Changes to a minibinder against 4-diphosphocytidyl-2-C-methyl-D-erythritol kinase, candidate by candidate

The target is 4-diphosphocytidyl-2-C-methyl-D-erythritol kinase, and the starting binder is a 77-residue minibinder.

Target sequence: MSHEIMRLSAFAPAKVNLFLHVGGPDGEGYHPISSLMVFADVGDRVNLQPADAPAFETSGPFGDQIPAGGDNLVVRAGQAFHRRLGGPVPPYRLILEKHLPIAAGLGGGSSDAGAALKLLRDALAPALSDDDLEALAASLGADGAACLRARALIAEGRGERLSPAPRLPELNAVLVNPGAPSPTGAVYRAYDAGVHPDGAAMPPMPDHLESAEEAAAWLAFATRNDLEAPAVRLEPHIGEVLDVLRGEPESLLVRMSGSGATCFALCASDIEAEGLAERLETMRPDWWVRRCRLS
Starting binder sequence: MKRKLDLESLIKQFQILPKILEFMIEKGVSKEELEDQIDNYFDEMEELAKESGNPEALKEIKYQRKEFKKLLDEVFK

In silico complex, binder last:
């Protein structure tokens, strides 16, 4: 096919915060964090195709929820990439298949942007390194570099200071989103109304974790998501998801990801995660439920 | 609905927990902080056992809480 070298696709994994420690706002209003981020084998997909004129299109179950003409990290990634190159740009079409719920605490927008940057690099500037792309991704938002790297990592600072994660066992999980909004800014404002003596301090970090049970125990005992309680106060549907998941025997650890509204349950095995997900899909067809592996 | 508790699952969790506590002590976590974390963990477990109406699980949870606090007292002696 004459266009095969221009027709490219990239997977954009969901990001999950296994823990999220948050400090008080700095002088610019940003909150320092420390977080263990892992990436799921469920996510969005970005496609690049040749075109007669520049185009951006959306598809998938959540594609219609992306605002027309609104600020979009995939579009911004394209703009940042072209400013970096500085030369003429052949026209192309980017198609975002949106499978993740919008603004769901899963870093979907940043992951989509990272996938788009990789596609544009491969098509237009294959000499640019992954480090070059991480710098571009970082300019788009705090999660940008992490989501471009898309492997288990520790994030500190505003989310931009990255370091290696401990060696993790196979992690099986179920992701659940109740379909209710959890606006990040509102959650942080609710967080600011409380008292948080531990701030963004790193927990005691193991070098490795040998099993899902050990990982869940360490996470439960030594870590938290500081945005969970404020998010539940603002959106009780998150609390309902957490309560249902905590009542299930397969759940080793149940926690909200990021600012929500998506929650996760770590499970001991693929079979247990699959069984839990199937049961939840039957009990709550109004919920978005996905079994995944995290790495 | 609340987390379902069964005794075999509890025994597995309690078998892992000493390893996590030893690790945290090695990393310099204070006795007071560890006691707080033990209390938070076991408070949640007791609540689950009460809600599920499982007095055998509740009894085991209370026993293990005492054993882990004794362990901390011995280590920090």
């Amino acid at each position: 096919m004459s266009h095969e070298i221009m027709r490219l696709s990239a997977f954009a994994p969901a990001k999950v915060n296994l823990f999220l420690h948050v400090g008080g706002p700095d002088g610019e209003g940003y909150h320092p964090i420390s977080s263990l981020m892992v990436f799921a084998d469920v996510g969005d997909r970005v496609n690049l195709q040749p075109a007669d004129a520049p185009a951006f299109e959306t598809s998938g179950p959540f594609g219609d929820q992306i605002p027309a003409g609104g600020d979009n990290l995939v579009v911004r990634a394209g703009q940042a990439f072209h400013r970096r190159l500085g030369g003429p740009v052949p026209p192309y079409r980017l198609i975002l298949e949106k499978h993740l719920p919008i603004a769901a605490g899963l870093g979907g927008g940043s992951s989509d942007a990272g996938a788009a940057l990789k596609l544009l690099r491969d098509a237009l500037a294959p000499a640019l390194s992954d480090d070059d792309l991480e710098a571009l991704a970082a300019s788009l938002g705090a999660d940008g570099a992490a989501c471009l790297r898309a492997r288990a990592l520790i994030a500190e600072g505003r989310g931009e200071r990255l370091s290696p994660a401990p060696r993790l066992p196979e992690l099986n999980a179920v992701l659940v989103n109740p379909g209710a909004p959890s606006p990040t800014g509102a959650v942080y404002r609710a967080y600011d109304a409380g008292v948080h003596p531990d701030g963004a301090a790193m927990p005691p970090m193991p070098d490795h974790l040998e099993s899902a049970e050990e990982a869940a125990a360490w996470l439960a005992f030594a870590t938290r998501n500081d945005l969970e309680a404020p998010a539940v106060r603002l959106e009780p549907h998150i609390g309902e998801v957490l309560d249902v998941l905590r009542g299930e025997p397969e759940s080793l650890l149940v926690r909200m990801s990021g600012s929500g509204a998506t929650c996760f349950a770590l499970c001991a095995s693929d079979i247990e995660a699959e069984g839990l997900a199937e049961r939840l899909e039957t009990m709550r067809p109004d919920w978005w439920v996905r079994r995944c592996r995290l790495s | 609905m609340k987390r379902k508790l069964d005794l075999e699952s509890l025994i597995k969790q309690f078998q892992i927990l000493p390893k996590i506590l030893e690790f945290m002590i090695e990393k310099g976590v204070s006795k007071e902080e560890l006691e707080d974390q033990i209390d938070n963990y076991f408070d949640e477990m007791e609540e689950l056992a009460k809600e599920s109406g499982n007095p055998e699980a509740l009894k085991e949870i209370k026993y293990q809480r005492k054993e882990f606090k004794k362990l901390l007292d011995e280590v920090f002696k």

Every structure and outcome below was computed by a structure prediction model, not measured, and may not reflect real binding.

The first candidate carried p.Lys12Arg/p.Lys27Gln/p.Asn40Arg, two changes in the binder's first helix and one in its second. It came out far ahead of the starting design in the prediction and became the parent. Binder Arg40 formed a salt bridge with target Asp198, where Asn40 had made no steady contact. Gln27 lost the contact Lys27 had made with target Pro204, and residue 12 had no steady partner before or after. The new charge pair may have helped, but the three changes were never separated.

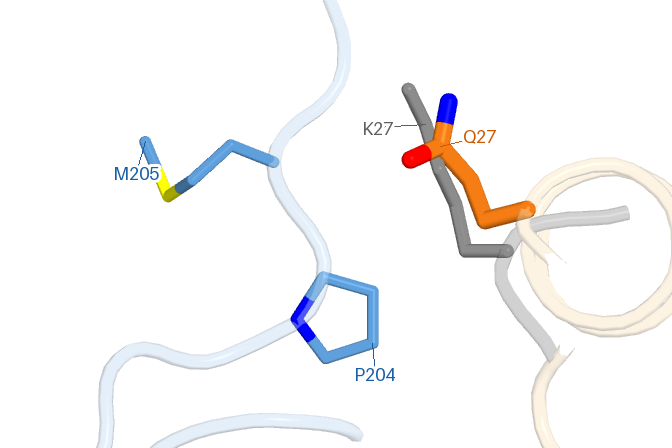
Close-up of p.Lys27Gln near target Pro204 and Met205, with the old side chain in gray, the new one in orange and the target's residues in blue. Throughout, dashed lines are the polar contacts of just the one model drawn; a bond that most other predictions lack is treated as absent in the text.

Next came p.Gln37Met, in the binder's second helix. The modelled interaction got plainly stronger, and the change was kept. Gln37 had rested against target Phe221 alone; Met37 touched Pro204, Phe221 and Ala222. All three are nonpolar, so a flexible hydrophobic side chain probably suited them better than an amide. As the only change, it can take the credit.

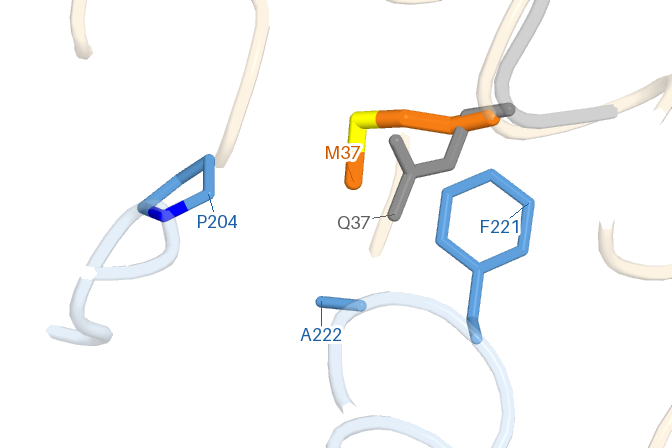
Close-up of p.Gln37Met with target Pro204, Phe221 and Ala222.

The following candidate combined p.Leu5Tyr/p.Ile16Met/p.Tyr41Trp. It fell far behind the parent in the prediction and was dropped. Met16 kept the contacts of Ile16 with target Glu213, Glu214 and Ala217, and Trp41 kept those of Tyr41 with Ala220 and Phe221. Tyr5 lost only a marginal touch on Arg246 and Gly247, while the unchanged binder residue Gln13 came away from Ala217. These small differences do not explain so large a drop, and no single change can be blamed.

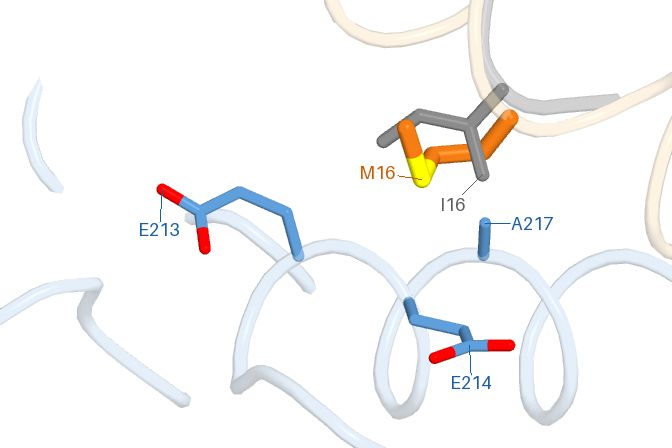
Close-up of p.Ile16Met with target Glu213, Glu214 and Ala217.

p.Leu17His was tried alone, in the first helix. The modelled interaction became far weaker, so the parent stayed. Leu17 had been in contact with target Phe221; with His17, the model no longer placed the binder with confidence, leaving no reliable contacts to compare. A likely reason is that histidine is more polar than leucine and a poorer match for a phenylalanine.

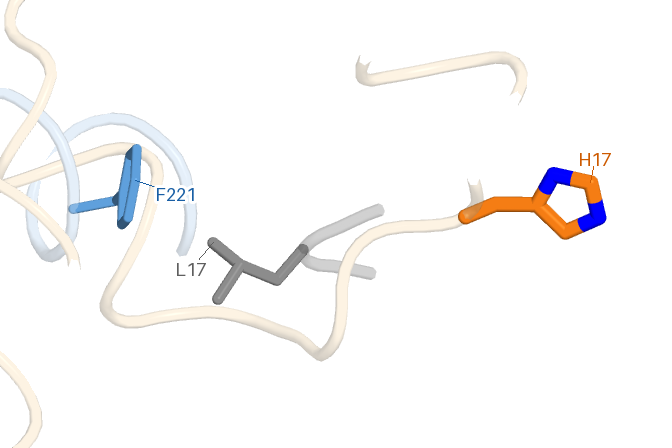
Close-up of p.Leu17His near target Phe221, with the variant laid onto the earlier design's pose.

p.Met37Trp returned to the position where methionine had replaced glutamine. It came out far behind in the prediction and was not kept. Met37 had touched target Pro204, Phe221 and Ala222, but the placement with Trp37 was too uncertain to read. Tryptophan is also hydrophobic, so its greater bulk and rigidity may have been the problem.

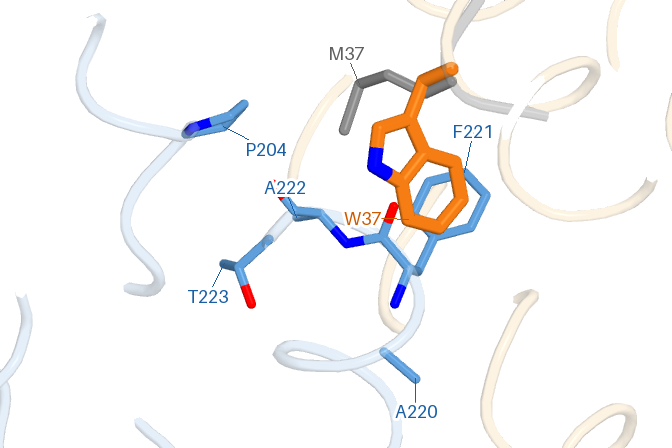
Close-up of p.Met37Trp near target Pro204, Ala220, Phe221, Ala222 and Thr223, with the variant laid onto the earlier design's pose.

Another candidate joined p.Arg12His/p.Lys19Ala/p.Val29Glu. Its modelled interaction was far weaker than the parent's, and none of the three was carried forward. In the parent, Lys19 paired with target Glu214, Val29 sat against Pro204 and Arg12 made slight contact with Leu252. No trustworthy placement came back for the variant. Alanine cannot replace lysine's charge, which may have contributed, but the shares of the three changes are unknown.

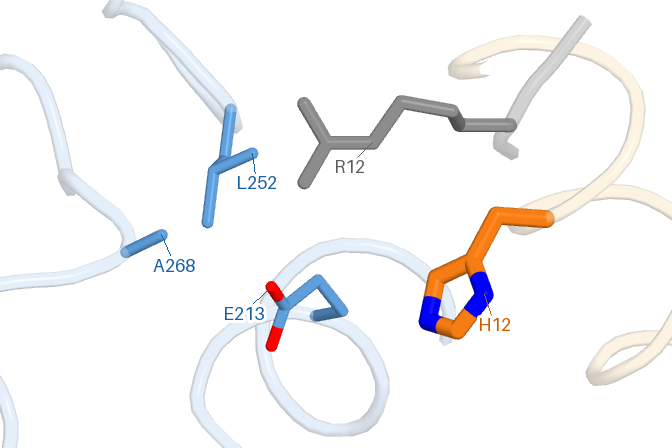
Close-up of p.Arg12His near target Glu213, Leu252 and Ala268.

p.Tyr41Leu was a single change in the second helix. The prediction put it far behind, and Tyr41 remained. Tyrosine had rested on target Ala220 and Phe221, whereas leucine only grazed them. Elsewhere, binder Asp6 lost its contact with Pro249, and Gln13 lost both Ala217 and a hydrogen bond to the backbone of Leu252. Leucine is smaller and not aromatic, which probably left Phe221 less well covered.

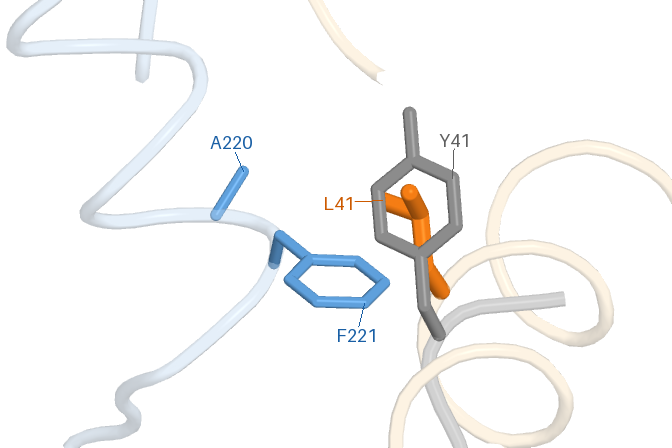
Close-up of p.Tyr41Leu with target Ala220 and Phe221.

The next set was p.Gln13Ala/p.Arg40Tyr/p.Glu44Asp. It was predicted to bind far less well than the parent and was set aside. Gln13 had touched target Ala217 and hydrogen-bonded to the backbone of Leu252, Arg40 had paired with Asp198 despite lying near the like-charged Arg224, and Glu44 had made only slight contact with Arg246. The variant's placement was not reliable. Alanine cannot make the side-chain hydrogen bond and tyrosine lacks arginine's charge, so either loss may have mattered.

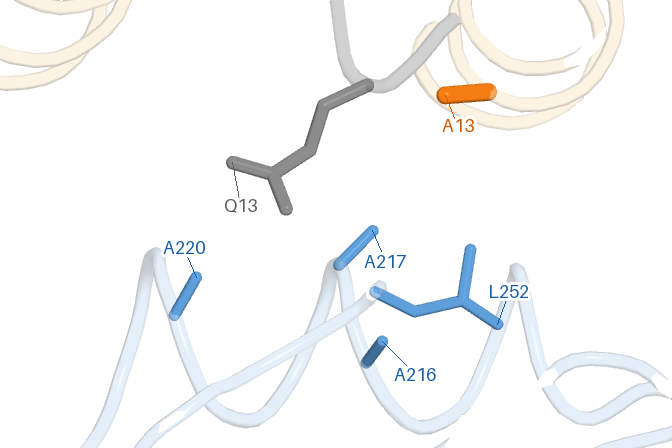
Close-up of p.Gln13Ala near target Ala216, Ala217, Ala220 and Leu252.

p.Arg12Lys/p.Met37Arg/p.Arg40Asn put the starting residues back at 12 and 40 and placed a charge at 37. The candidate finished far behind in the prediction, and the parent was unchanged. Arg37 still touched target Phe221 and Ala222 and gained a hydrogen bond to the backbone of Ala222, but it lost Pro204. Asn40 gave up the salt bridge with Asp198, and binder Val29 also left Pro204. A charged side chain was probably a poor fit for the nonpolar surface facing position 37, though the other changes may share the blame.

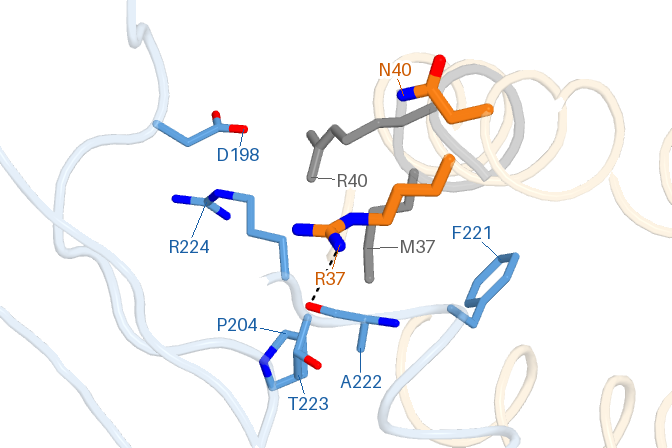
Close-up of p.Met37Arg and p.Arg40Asn near target Asp198, Pro204, Phe221, Ala222, Thr223 and Arg224.

Then came p.Leu21Val/p.Glu32Lys/p.Ile38Tyr. The modelled interaction got plainly stronger, and all three changes passed into a new parent. Val21 and Tyr38 both kept the contact with target Phe221 that their predecessors had made, while residue 32 touched nothing steadily in either version. Binder Phe68, in the third helix, now reached Phe221 too. An added aromatic ring at 38 may have suited that phenylalanine, but the gain belongs to the set.

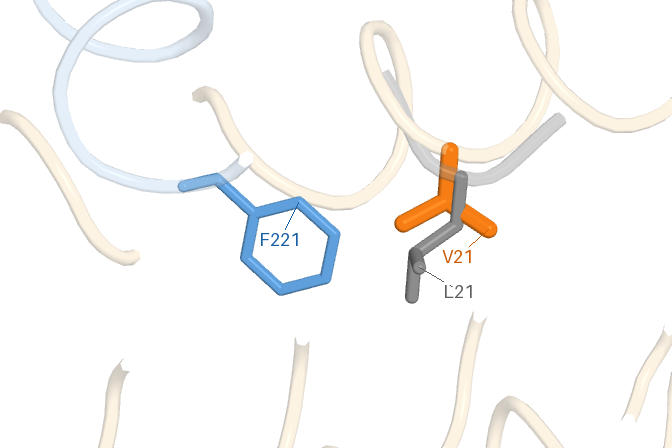
Close-up of p.Leu21Val with target Phe221.

p.Met24Phe was tested alone in the first helix. It came out about level with the parent, which was retained. Met24 had touched only target Phe221, while Phe24 also reached Pro204, Trp218 and Ala222. More contacts brought no clear predicted gain, and the contact pattern does not say why.

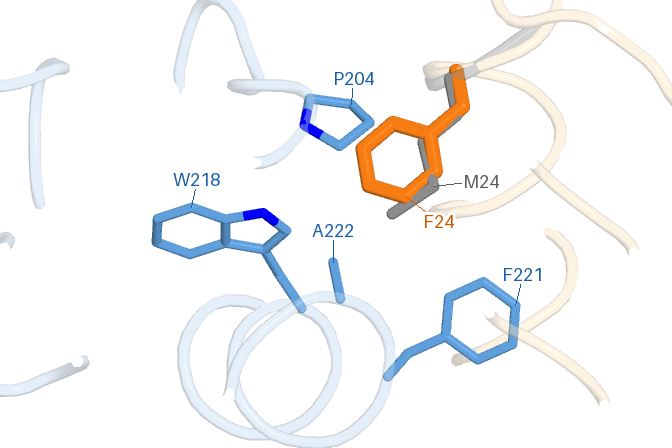
Close-up of p.Met24Phe with target Pro204, Trp218, Phe221 and Ala222.

The same change then appeared in p.Met24Phe/p.Glu35Asp/p.Met37Asn. This candidate was far behind in the prediction and was rejected. Phe24 again made its wider contacts, and binder Arg3 gained a salt bridge with target Asp243. However, Asn37 kept only Phe221, losing Pro204 and Ala222, and Gln13 lost Ala217. Residue 35 had no steady contact either way. Since p.Met24Phe alone was roughly neutral, the drop more likely came from the other changes or from the combination.

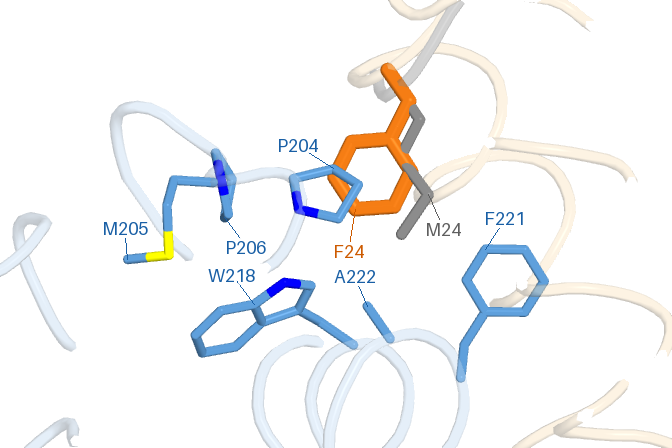
Close-up of p.Met24Phe with target Pro204, Met205, Pro206, Trp218, Phe221 and Ala222.

p.Met37Asn was next examined by itself. The modelled interaction got weaker, plainly though not drastically, and Met37 stayed. Asn37 hydrogen-bonded to the backbone of target Phe221 but lost Pro204 and Ala222. The binder also shifted: Arg3 gained a salt bridge with Glu248, while Ser9 lost a hydrogen bond to the backbone of Pro249 and Lys19 lost its pairing with Glu210. A short polar side chain probably could not make up for methionine's hydrophobic contact.

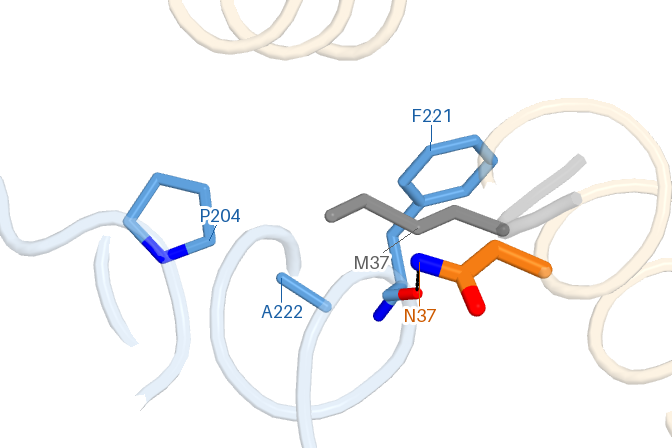
Close-up of p.Met37Asn with target Pro204, Phe221 and Ala222.

p.Met37Asn/p.Glu51Lys/p.Val75Ala kept asparagine at 37 and added two changes. It came out far behind, and the parent held. Lys51 formed a new salt bridge with target Asp243, and residue 75 had no steady contact before or after. Asn37 showed the same narrowed contacts, the binder shifted again, and the links from Ser9 to Pro249 and from Lys19 to Glu210 were lost. The extra charge pair evidently did not offset the rest in the prediction.

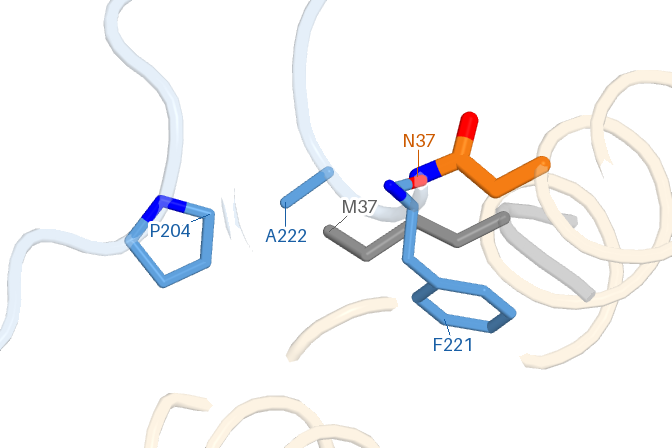
Close-up of p.Met37Asn, from the candidate with p.Glu51Lys and p.Val75Ala, with target Pro204, Phe221 and Ala222.

p.Lys4Glu/p.Ile20Leu/p.Leu34Met followed. The prediction placed it behind the parent by a clear margin, and it was not adopted. Lys4 had formed a salt bridge with target Asp243; Glu4 only brushed Gly247. Leu20 exchanged Glu214 for Ala217 while keeping Trp218, and Met34 made firmer contact with Phe221. Placing a negative charge near an aspartate is a plausible cause, though the changes were not tested apart.

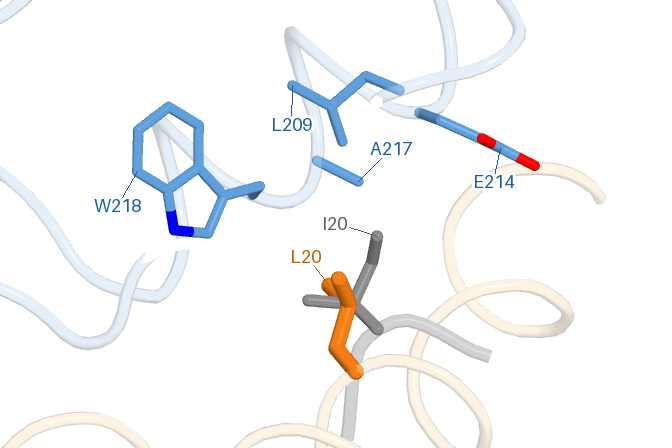
Close-up of p.Ile20Leu with target Leu209, Glu214, Ala217 and Trp218.

p.Arg3Lys was a single change in the loop before the first helix. It was predicted to bind about as well as the parent, so Arg3 stayed. Arg3 had hydrogen-bonded to the backbone of target Gly247, while Lys3 formed a salt bridge with Asp243 instead. One polar contact replaced another, which may be why little changed.

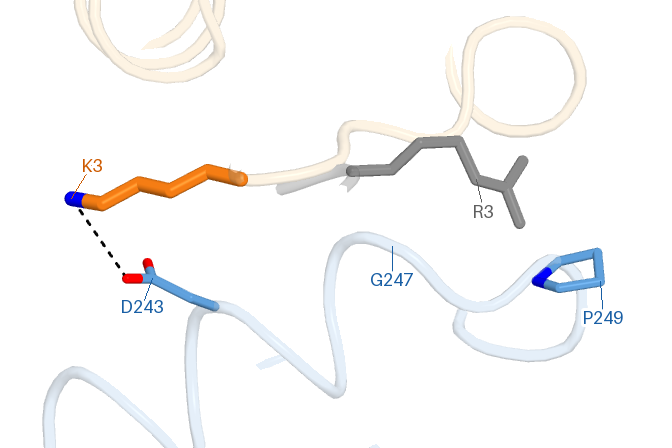
Close-up of p.Arg3Lys with target Asp243, Gly247 and Pro249.

The best design overall was therefore the parent built from p.Lys12Arg/p.Lys27Gln/p.Asn40Arg, p.Gln37Met and p.Leu21Val/p.Glu32Lys/p.Ile38Tyr, predicted to interact far more strongly than the starting design.

Final binder sequence: MKRKLDLESLIRQFQILPKIVEFMIEQGVSKKELEDMYDRYFDEMEELAKESGNPEALKEIKYQRKEFKKLLDEVFK

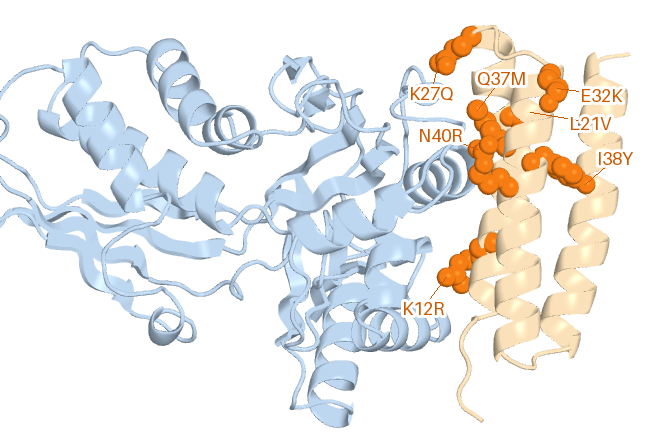
The whole final complex, with the target in pale blue, the binder in pale orange and the side chains that differ from the start as orange spheres.

For this target, the predictions favor a binder that surrounds Phe221 with hydrophobic and aromatic side chains. Binder Leu17, Val21, Met24, Met37, Tyr38, Tyr41 and Phe68 all touched it in the final model. Position 37 gave the clearest lesson: methionine did better than glutamine, asparagine or tryptophan in single changes, and arginine failed within a set. That favors a flexible, medium-sized hydrophobic residue there. Leucine was favored over histidine at 17, and tyrosine over leucine at 41, while position 24 accepted methionine or phenylalanine about equally.

Around that center, the predictions favor positive charges facing the target's acids: Lys19 toward Glu210 and Glu214, Lys4 toward Asp243 and Arg40 toward Asp198. Support for each is tentative, because these positions changed only alongside others. The same caution applies to keeping Gln13, which touched Ala217 and hydrogen-bonded to the backbone of Leu252. Position 3 tolerated either arginine or lysine. What the predictions advise against is polar or very bulky side chains at 37, loss of the aromatic ring at 41 and, more tentatively, a negative charge at 4. They also caution against counting contacts as gains in themselves, since a new hydrogen bond or salt bridge often came with a weaker predicted interaction overall.